The target was Immunity protein 10 from Flavobacteriales, or possibly one domain of it.

Target sequence: MDFIAKEISISDEGFGITISICQKEDKYNPNIDLSFEEIVNSMGKYILLQKTYAEDEFETDYYYFESHDKDNCGELDDYEIVLSHSEFIIKAPNFKYKIGIDSDSILFDELKQALQYFTKDKGKLIVL

Starting nanobody, numbered sequentially rather than by an antibody scheme: EVQLVESGGGLVQAGGSLRLSCVASGITSPSLHLAWYRQPPGNERDWVATIGALAITYADSVKGRFTVSRDNAKNTLYLQMNSLEPEDTATYYCWDGDYKIWGQGTLVTVSS

In silico complex, binder last:
Amino acid sequence: MDFIAKEISISDEGFGITISICQKEDKYNPNIDLSFEEIVNSMGKYILLQKTYAEDEFETDYYYFESHDKDNCGELDDYEIVLSHSEFIIKAPNFKYKIGIDSDSILFDELKQALQYFTKDKGKLIVL
Amino acid sequence: EVQLVESGGGLVQAGGSLRLSCVASGITSPSLHLAWYRQPPGNERDWVATIGALAITYADSVKGRFTVSRDNAKNTLYLQMNSLEPEDTATYYCWDGDYKIWGQGTLVTVSS
């Protein structure tokens, strides 16, 4: 188990879909004078997945991965995601993350739908 | 040389919307930790929002009105500003925490 997620967010900003899974849920309070580095260090472990939509027929969608381990960021090509109500697992040739999640039915369905969309044309999703 | 260039600022009436962009160039790896700051006339630079470390976090004064996003395919950070108020008048800067550089800023003026 790499970490236990306290916050999961899913957003669609028109150019693409972003899924983030974060260890900490404490938000930065602007009334506390923290430096940027202090904000970053207080966040803990995370992963982020992004699918950016192709703008025309001559492009393909771009699949992006990022984590607190900066060596494990960049374009995704070959990956598998395993999802259950209690765990999120992503495997790629150079890395693997096993993340504990505590999802209710509503959050689980939203995450499942987003991951189905993320893996529709690339990668693989296994739902347990 | 790494550079950040903000755009999209301008004059807008209260209640209006603007979308700012910050494009990174000259980078060799994706920037992981980006933020928006703003400097009201005659005041210090204030934090607005961060993307990367908590995925997205916002200052209380903009929460619910501003949305940060990042297009990692284009190395572009966005700030969507809705329901603008005269107090949002400022020069807006993007900050790259990995390269520790600022953009040149883009002026937003909100008239009442």
């Amino acid at each position: 188990m790499d970490f236990i997620a306290k916050e999961i967010s899913i957003s669609d900003e028109g150019f693409g879909i972003t899924i983030s899974i974060c260890q900490k849920e404490d938000k930065y309070n602007p009334n506390i004078d923290l430096s940027f580095e202090e904000i970053v260090n207080s966040m803990g472990k995370y992963i982020l997945l992004q699918k950016t939509y192709a703008e025309d027929e001559f492009e393909t969608d771009y699949y992006y991965f990022e984590s607190h381990d900066k060596d494990n960021c960049g374009e995704l090509d070959d990956y598998e995601i395993v999802l259950s109500h209690s765990e999120f697992i992503i495997k790629a040739p150079n890395f693997k993350y096993k993340i504990g999640i505590d999802s209710d039915s509503i959050l689980f369905d939203e995450l499942k739908q987003a991951l189905q969309y993320f893996t529709k044309d690339k990668g693989k999703l296994i739902v347990l | 040389e790494v550079q950040l260039v903000e755009s999209g600022g301008g004059l807008v009436q209260a209640g209006g919307s603007l979308r700012l962009s910050c494009v990174a160039s000259g980078i060799t790896s994706p920037s992981l930790h980006l933020a928006w700051y703003r400097q009201p006339p005659g005041n210090e630079r204030d934090w607005v929002a961060t993307i990367g470390a908590l995925a997205i976090t916002y200052a209380d004064s903009v929460k619910g009105r501003f949305t940060v996003s990042r297009d990692n395919a284009k190395n572009t950070l966005y700030l969507q500003m809705n329901s603008l108020e005269p107090e949002d008048t400022a020069t807006y800067y993007c900050w790259d925490g990995d390269y520790k550089i600022w953009g040149q800023g883009t002026l937003v003026t909100v008239s009442s």

Nothing was measured at the bench; every structure and every effect on binding described here is a computed prediction.

The first round made the replacement G97W in the binder's CDR3, where glycine only grazed the target's Phe36. The mutant was expected to bind about as well as the baseline, the best design so far, which at this point was the starting nanobody. Tryptophan lay against the target's helical Phe36 and Ile39, a reasonable hydrophobic match, but the added contact brought no clear benefit and was not kept.

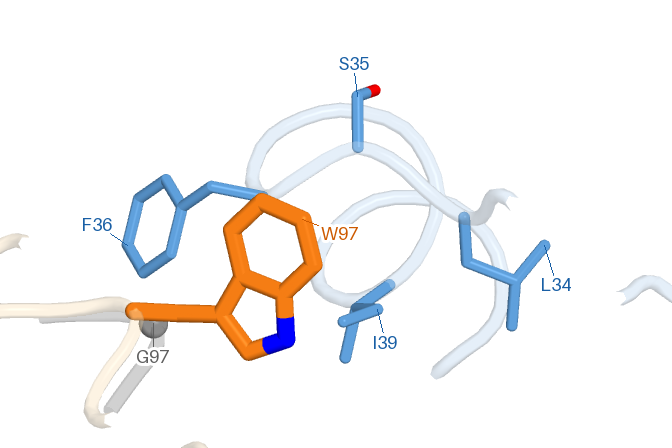
G97W near the target's Phe36 and Ile39, with the old side chain gray, the new one orange and target residues blue. Each close-up shows one of several predicted models, with close polar atoms joined by dashes; only those that persist from model to model count as bonds in the text.

Next came L32H in CDR1, where leucine rested against the target's Glu66 and Lys70. Upon this replacement, the complex was predicted to form about as readily as before. Histidine contacted the target's Met43 and hydrogen-bonded to its Tyr46. Elsewhere, the binder's His33 and Lys100 gained polar contacts while its Arg70 lost a salt bridge to Glu66, so gains and losses may have cancelled. Leucine stayed.

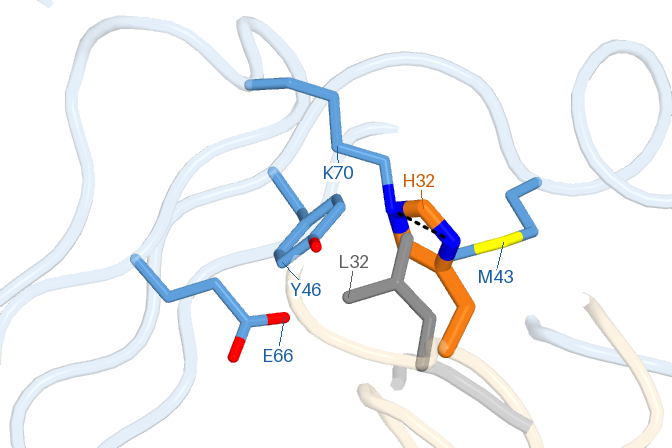
L32H among the target's Met43, Tyr46, Glu66 and Lys70, with the old binder overlaid on the new pose.

T50D altered a CDR2 threonine that had no lasting contact with the target. When it was introduced, predicted binding was essentially unchanged. Aspartate hydrogen-bonded to the target's Tyr28 and touched its Pro30, while the binder's Ser69 left Phe15. The cost of stripping water from a carboxylate may have offset the new bond, and the replacement was dropped.

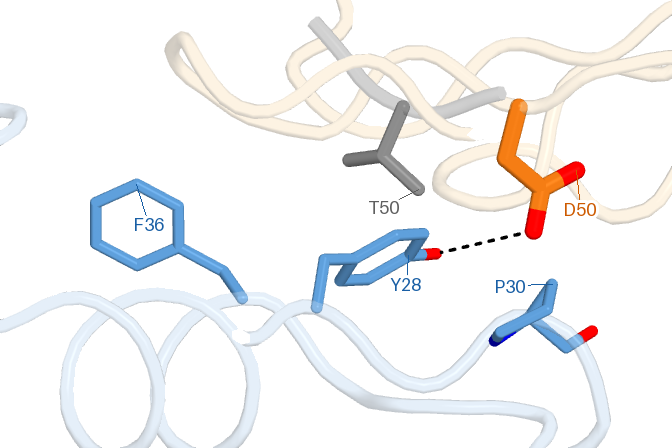
T50D with the target's Tyr28, Pro30 and Phe36.

L54V shortened a CDR2 leucine that leaned on the target's Met43. The modelled result for binding was parity with the baseline. Valine met the target's Glu7 and Cys22 instead. CDR1 picked up contacts, but the framework lost its salt bridge to Glu66 and its hydrogen bond to Thr52, which suggested an even trade. The baseline stood.

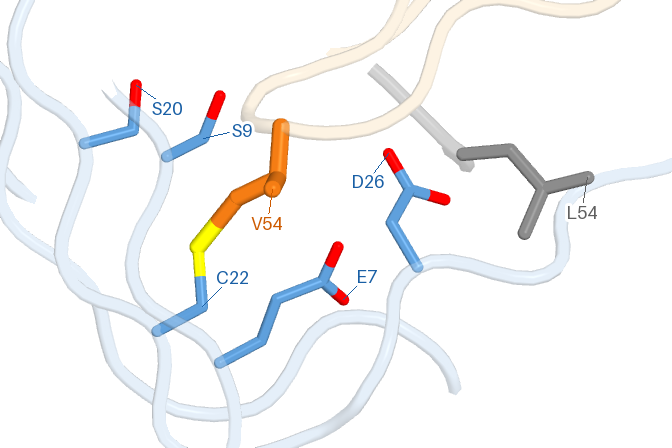
L54V near the target's Glu7, Ser20 and Cys22, with the old binder overlaid on the new pose.

The following round paired L54M, at that same leucine, with K100Y, at a CDR3 lysine with no regular partner on the target. Together they basically left predicted binding as it was. Methionine reached the target's Cys22 in place of Met43, apparently exchanging one nonpolar contact for another, and tyrosine found nothing to hold. Neither was retained.

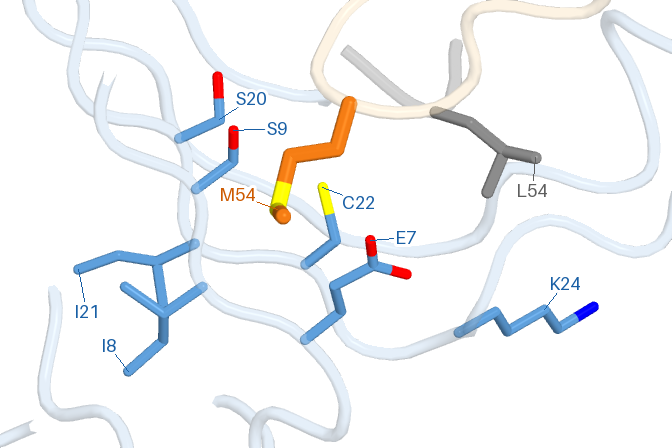
L54M near the target's Glu7, Ser20, Cys22 and Lys24.

L32R and A53W were then made together, replacing the leucine beside the target's Glu66 and Lys70 and a CDR2 alanine against its Met43. This mutant was expected to bind far less avidly than the baseline. It could not be placed reliably on the target, so there were no new contacts to read. Tryptophan might have been too bulky, or arginine repelled by Lys70, but the two effects could not be separated. Both were discarded.

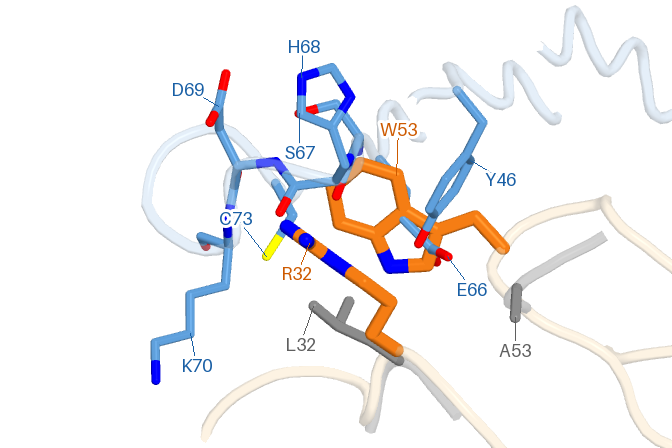
L32R and A53W, with the variant overlaid on the earlier pose near the target's Tyr46, Glu66 and Lys70.

L34M changed a CDR1 leucine that did not engage the target. The complex was predicted to form just as readily afterward. Methionine stayed out of contact too, which probably explained the indifference, and it was not adopted.

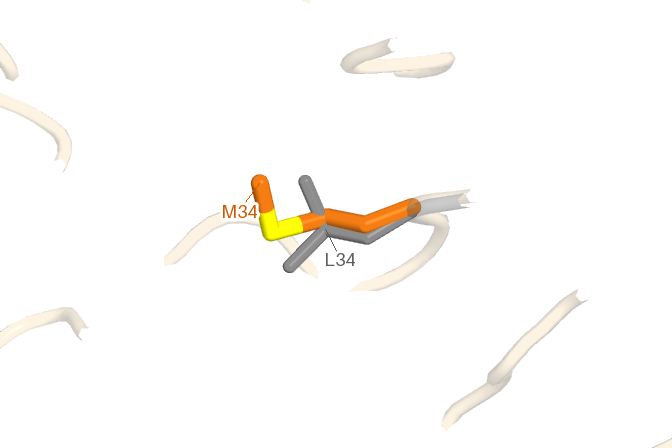
L34M, with the old binder overlaid on the new pose and no target residue near enough to draw.

L32F put an aromatic ring in place of the leucine next to the target's Glu66 and Lys70. With it introduced, modelled binding was about the same. Phenylalanine lay against the target's His68 and Lys70, and this polar loop seemed to offer a ring no more than it offered leucine. The baseline was kept.

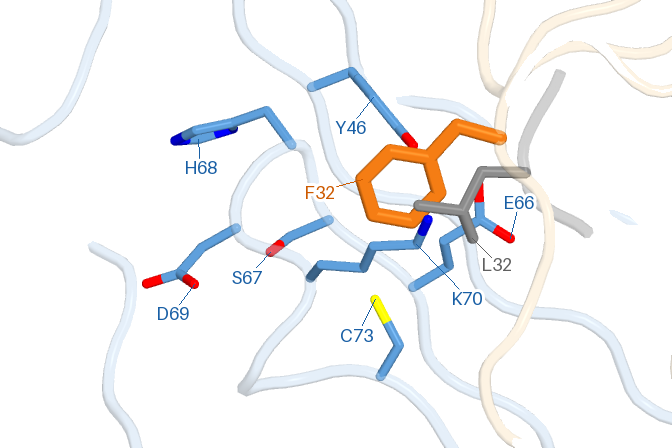
L32F beside the target's Glu66, His68 and Lys70.

A59V enlarged a CDR2 alanine that made no consistent target contact. In predicted binding, the variant came out level with the baseline. Valine also found no partner, so its extra carbons presumably had nothing to contribute, and alanine remained.

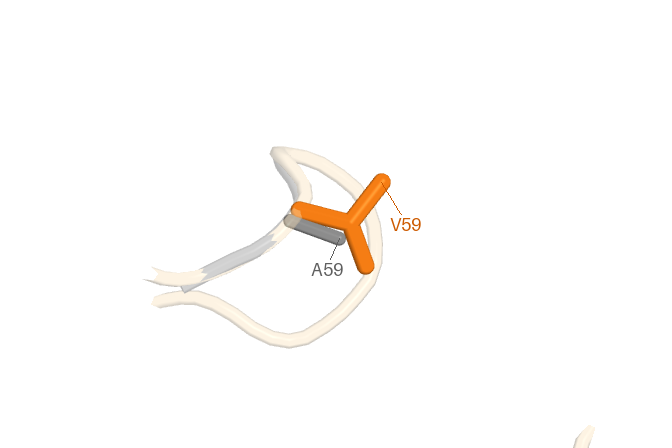
A59V, with the old binder overlaid on the new pose and no target residue within drawing range.

L54D and A59D placed acids at the leucine touching the target's Met43 and at that same uninvolved alanine. The pair basically left computed binding alone. Asp54 touched the target's Cys22 and sat near the like charge of its Glu7, while Asp59 made no contact. That even an acid was tolerated suggested position 54 contributed little in this pose. Neither was carried forward.

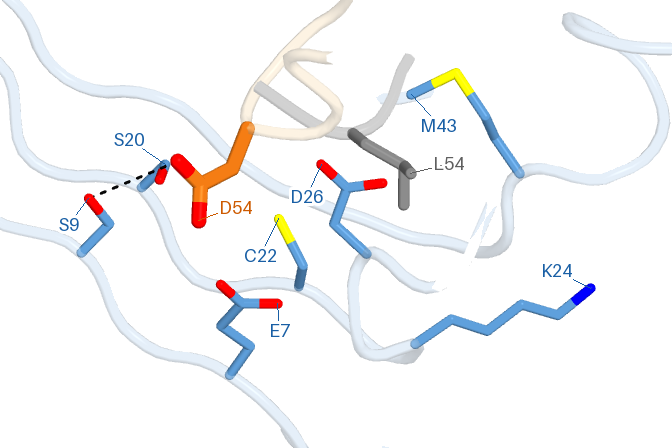
L54D among the target's Glu7, Cys22, Lys24 and Met43.

G52E gave a side chain to a CDR2 glycine that had no stable contact with the target. The mutant was expected to bind much as the baseline did. The binder shifted its pose, with glutamate against the target's Ile39 and the binder's Thr57 against Tyr28. A charge beside a hydrophobic residue may have cancelled the value of that packing, and the replacement was set aside.

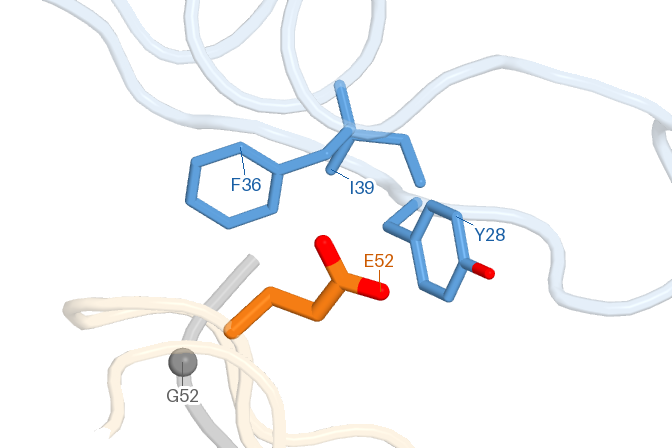
G52E near the target's Tyr28, Phe36 and Ile39, with the old binder overlaid on the new pose.

G52V was tried at the same contact-free glycine. Upon this replacement, the complex was predicted to form more readily. Valine also met the target's Ile39, and the pose again moved. The binder's Leu32 reached Phe36 and its Lys74 packed against Glu55, while its Trp47 and Ser69 lost contacts. Since glutamate had reached the same isoleucine without benefit, valine's compact, nonpolar side chain was the likely advantage. G52V entered the baseline.

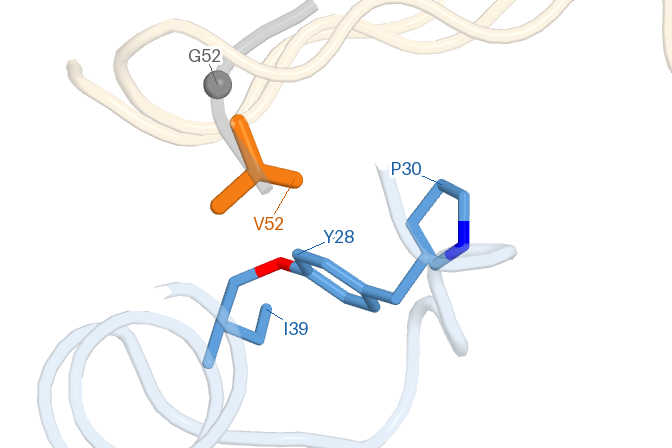
G52V near the target's Tyr28, Pro30 and Ile39, with the old binder overlaid on the new pose.

H33W and T50V replaced a CDR1 histidine that now rested on the target's Ile32 and the CDR2 threonine that just brushed it. When both were introduced, predicted binding was essentially unchanged. Tryptophan spread across the target's Asp33, Leu34 and Ile39, valine met its Pro30, and the binder's Trp47 and Val52 added contacts. The contacts did not explain why this brought no gain. Both replacements were left behind.

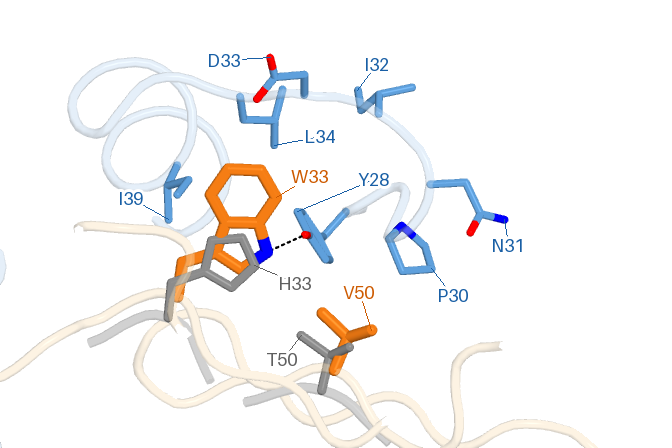
H33W and T50V with the target's Pro30, Ile32, Asp33, Leu34 and Ile39.

P30R replaced the binder's CDR1 proline, which sat against the target's Tyr64. The modelled result was a gain in binding over the baseline. Arginine formed a salt bridge with the target's Glu66, hydrogen-bonded to the backbone of Ser67 and Asp69, and lay along Lys70 and Cys73. The binder's Trp47 and Val52 also gained contacts, though Lys74 lost its packing on Glu55. Arginine can pair with an acid and donate to backbone carbonyls at once, which probably suited this stretch of the target. P30R joined G52V.

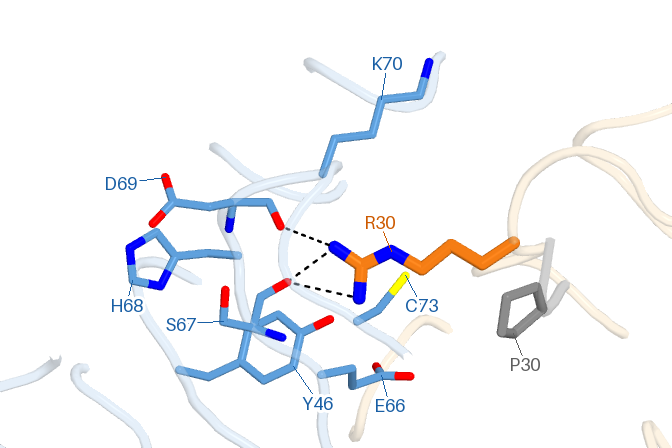
P30R with the target's Glu66, Ser67, Asp69, Lys70 and Cys73.

L54I revisited the CDR2 leucine, by now nestled among the target's Ser20, Cys22, Met43, Tyr46 and Leu48. The replacement basically left expected binding as it was. Isoleucine kept these neighbors except Met43, and the binder's Leu32 gained Ile39. The two isomers apparently filled the site about equally well, so the baseline did not change.

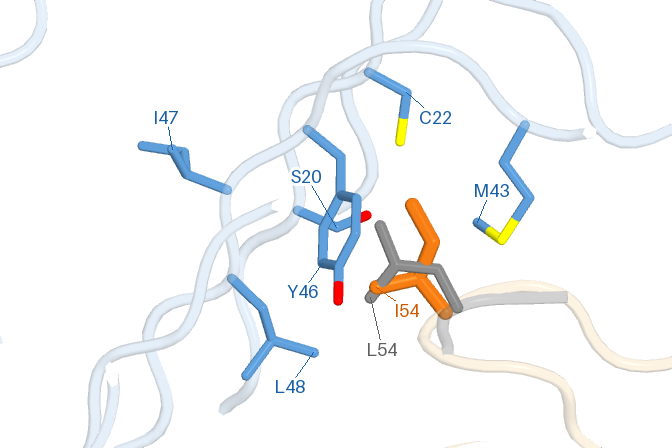
L54I among the target's Ser20, Cys22, Met43, Tyr46 and Leu48.

A53G and L54P changed that leucine along with the adjacent alanine, which touched the target's Met43 and Tyr46. The mutant was expected to bind more avidly than the baseline. Glycine only skimmed the target, while proline sat against its Cys22, Met43 and Tyr46. The binder's Arg30 added a hydrogen bond to Tyr46 and packing on Glu66, and its Leu32 reached Ile39. A flexible glycine beside a rigid proline may have reshaped CDR2 and let CDR1 settle in, although neither replacement could be credited alone. Both were carried forward.

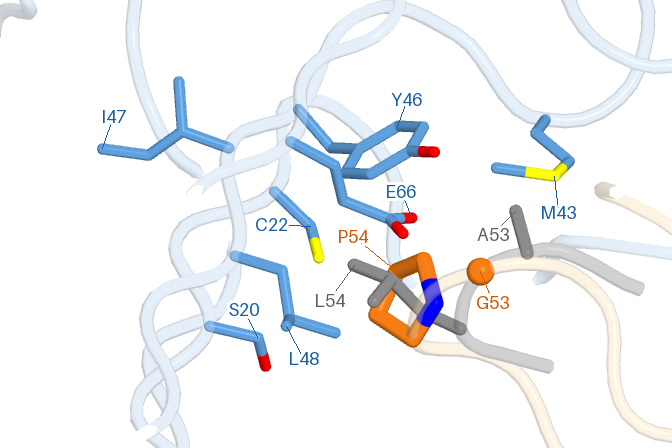
L54P and A53G with the target's Cys22, Met43, Tyr46, Leu48 and Glu66.

P54S exchanged the new proline, with its contacts to the target's Cys22, Met43 and Tyr46, for serine. The complex was then predicted to form less readily. Serine held only Tyr46, and the binder's Arg30, Ala55 and Thr57 lost packing on Glu66, Lys27 and Pro30, respectively. Position 54 had accepted even aspartate in the starting design, but in the shifted pose and next to Gly53 it seemed to need proline's nonpolar ring, its rigidity, or both. Proline stayed.

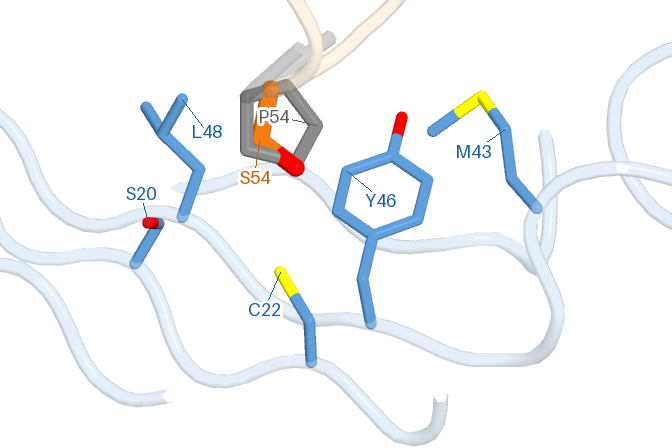
P54S among the target's Cys22, Met43, Tyr46 and Leu48.

L32D put an acid in place of the CDR1 leucine, which now lay on the target's Phe36 and Ile39. With it introduced, modelled binding was essentially unchanged. Aspartate formed a salt bridge with the target's Lys70 but came close to its Glu66, and the binder's Ala55 slipped off Lys27. The attraction may have just balanced the repulsion and lost packing, and leucine was retained.

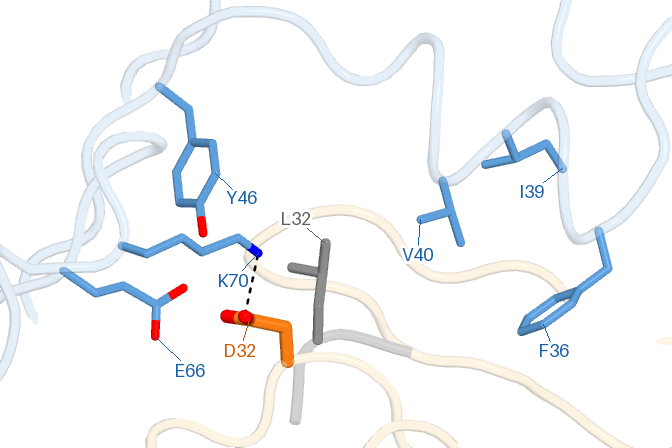
L32D with the target's Phe36, Ile39, Glu66 and Lys70.

The best design overall carried P30R, G52V, A53G and L54P. It had a confidently modelled interface and was predicted to bind far better than the starting nanobody.

Final sequence: EVQLVESGGGLVQAGGSLRLSCVASGITSRSLHLAWYRQPPGNERDWVATIVGPAITYADSVKGRFTVSRDNAKNTLYLQMNSLEPEDTATYYCWDGDYKIWGQGTLVTVSS

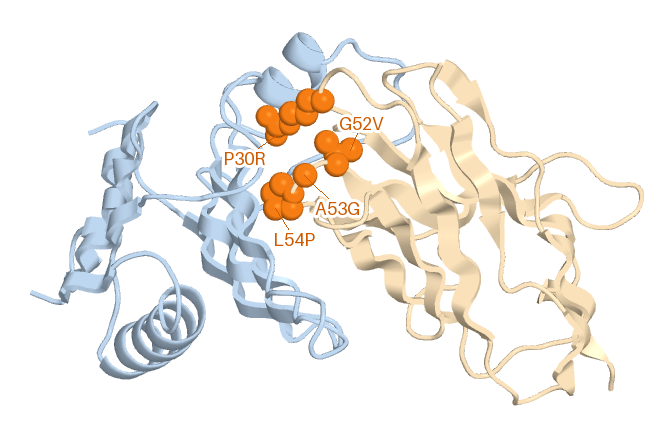
The final complex, with the target pale blue, the binder pale orange and side chains that differ from the start as orange spheres.

For this target, the predictions favored arginine at binder position 30, pairing with the target's Glu66 and hydrogen-bonding to Tyr46 and the backbone of Ser67 and Asp69. They favored a compact hydrophobic residue at 52, where valine fitted against the target's Tyr28, Ile39 and Met43, and a glycine-proline pair at 53 and 54, with the ring on Cys22, Met43 and Tyr46.

The binder's framework supplied another anchor, untested by replacement but present in both the first and final models. Arg70, Asp71 and Asn72 hydrogen-bonded to the target's strand residues Gln50 and Thr52, Ala73 and Tyr78 packed on its Tyr62 and Phe15, and Lys74 paired with its Glu55.

The predictions argued against serine at binder position 54 beside Gly53, and strongly against combining Arg32 with Trp53. They gave no reward for an acid at 52, for tryptophan at 97, for Trp33 with Val50, or for changes at the noncontacting positions 34 and 59. Position 32 accepted histidine, phenylalanine or aspartate without predicted gain, a reminder that a new contact alone was not enough.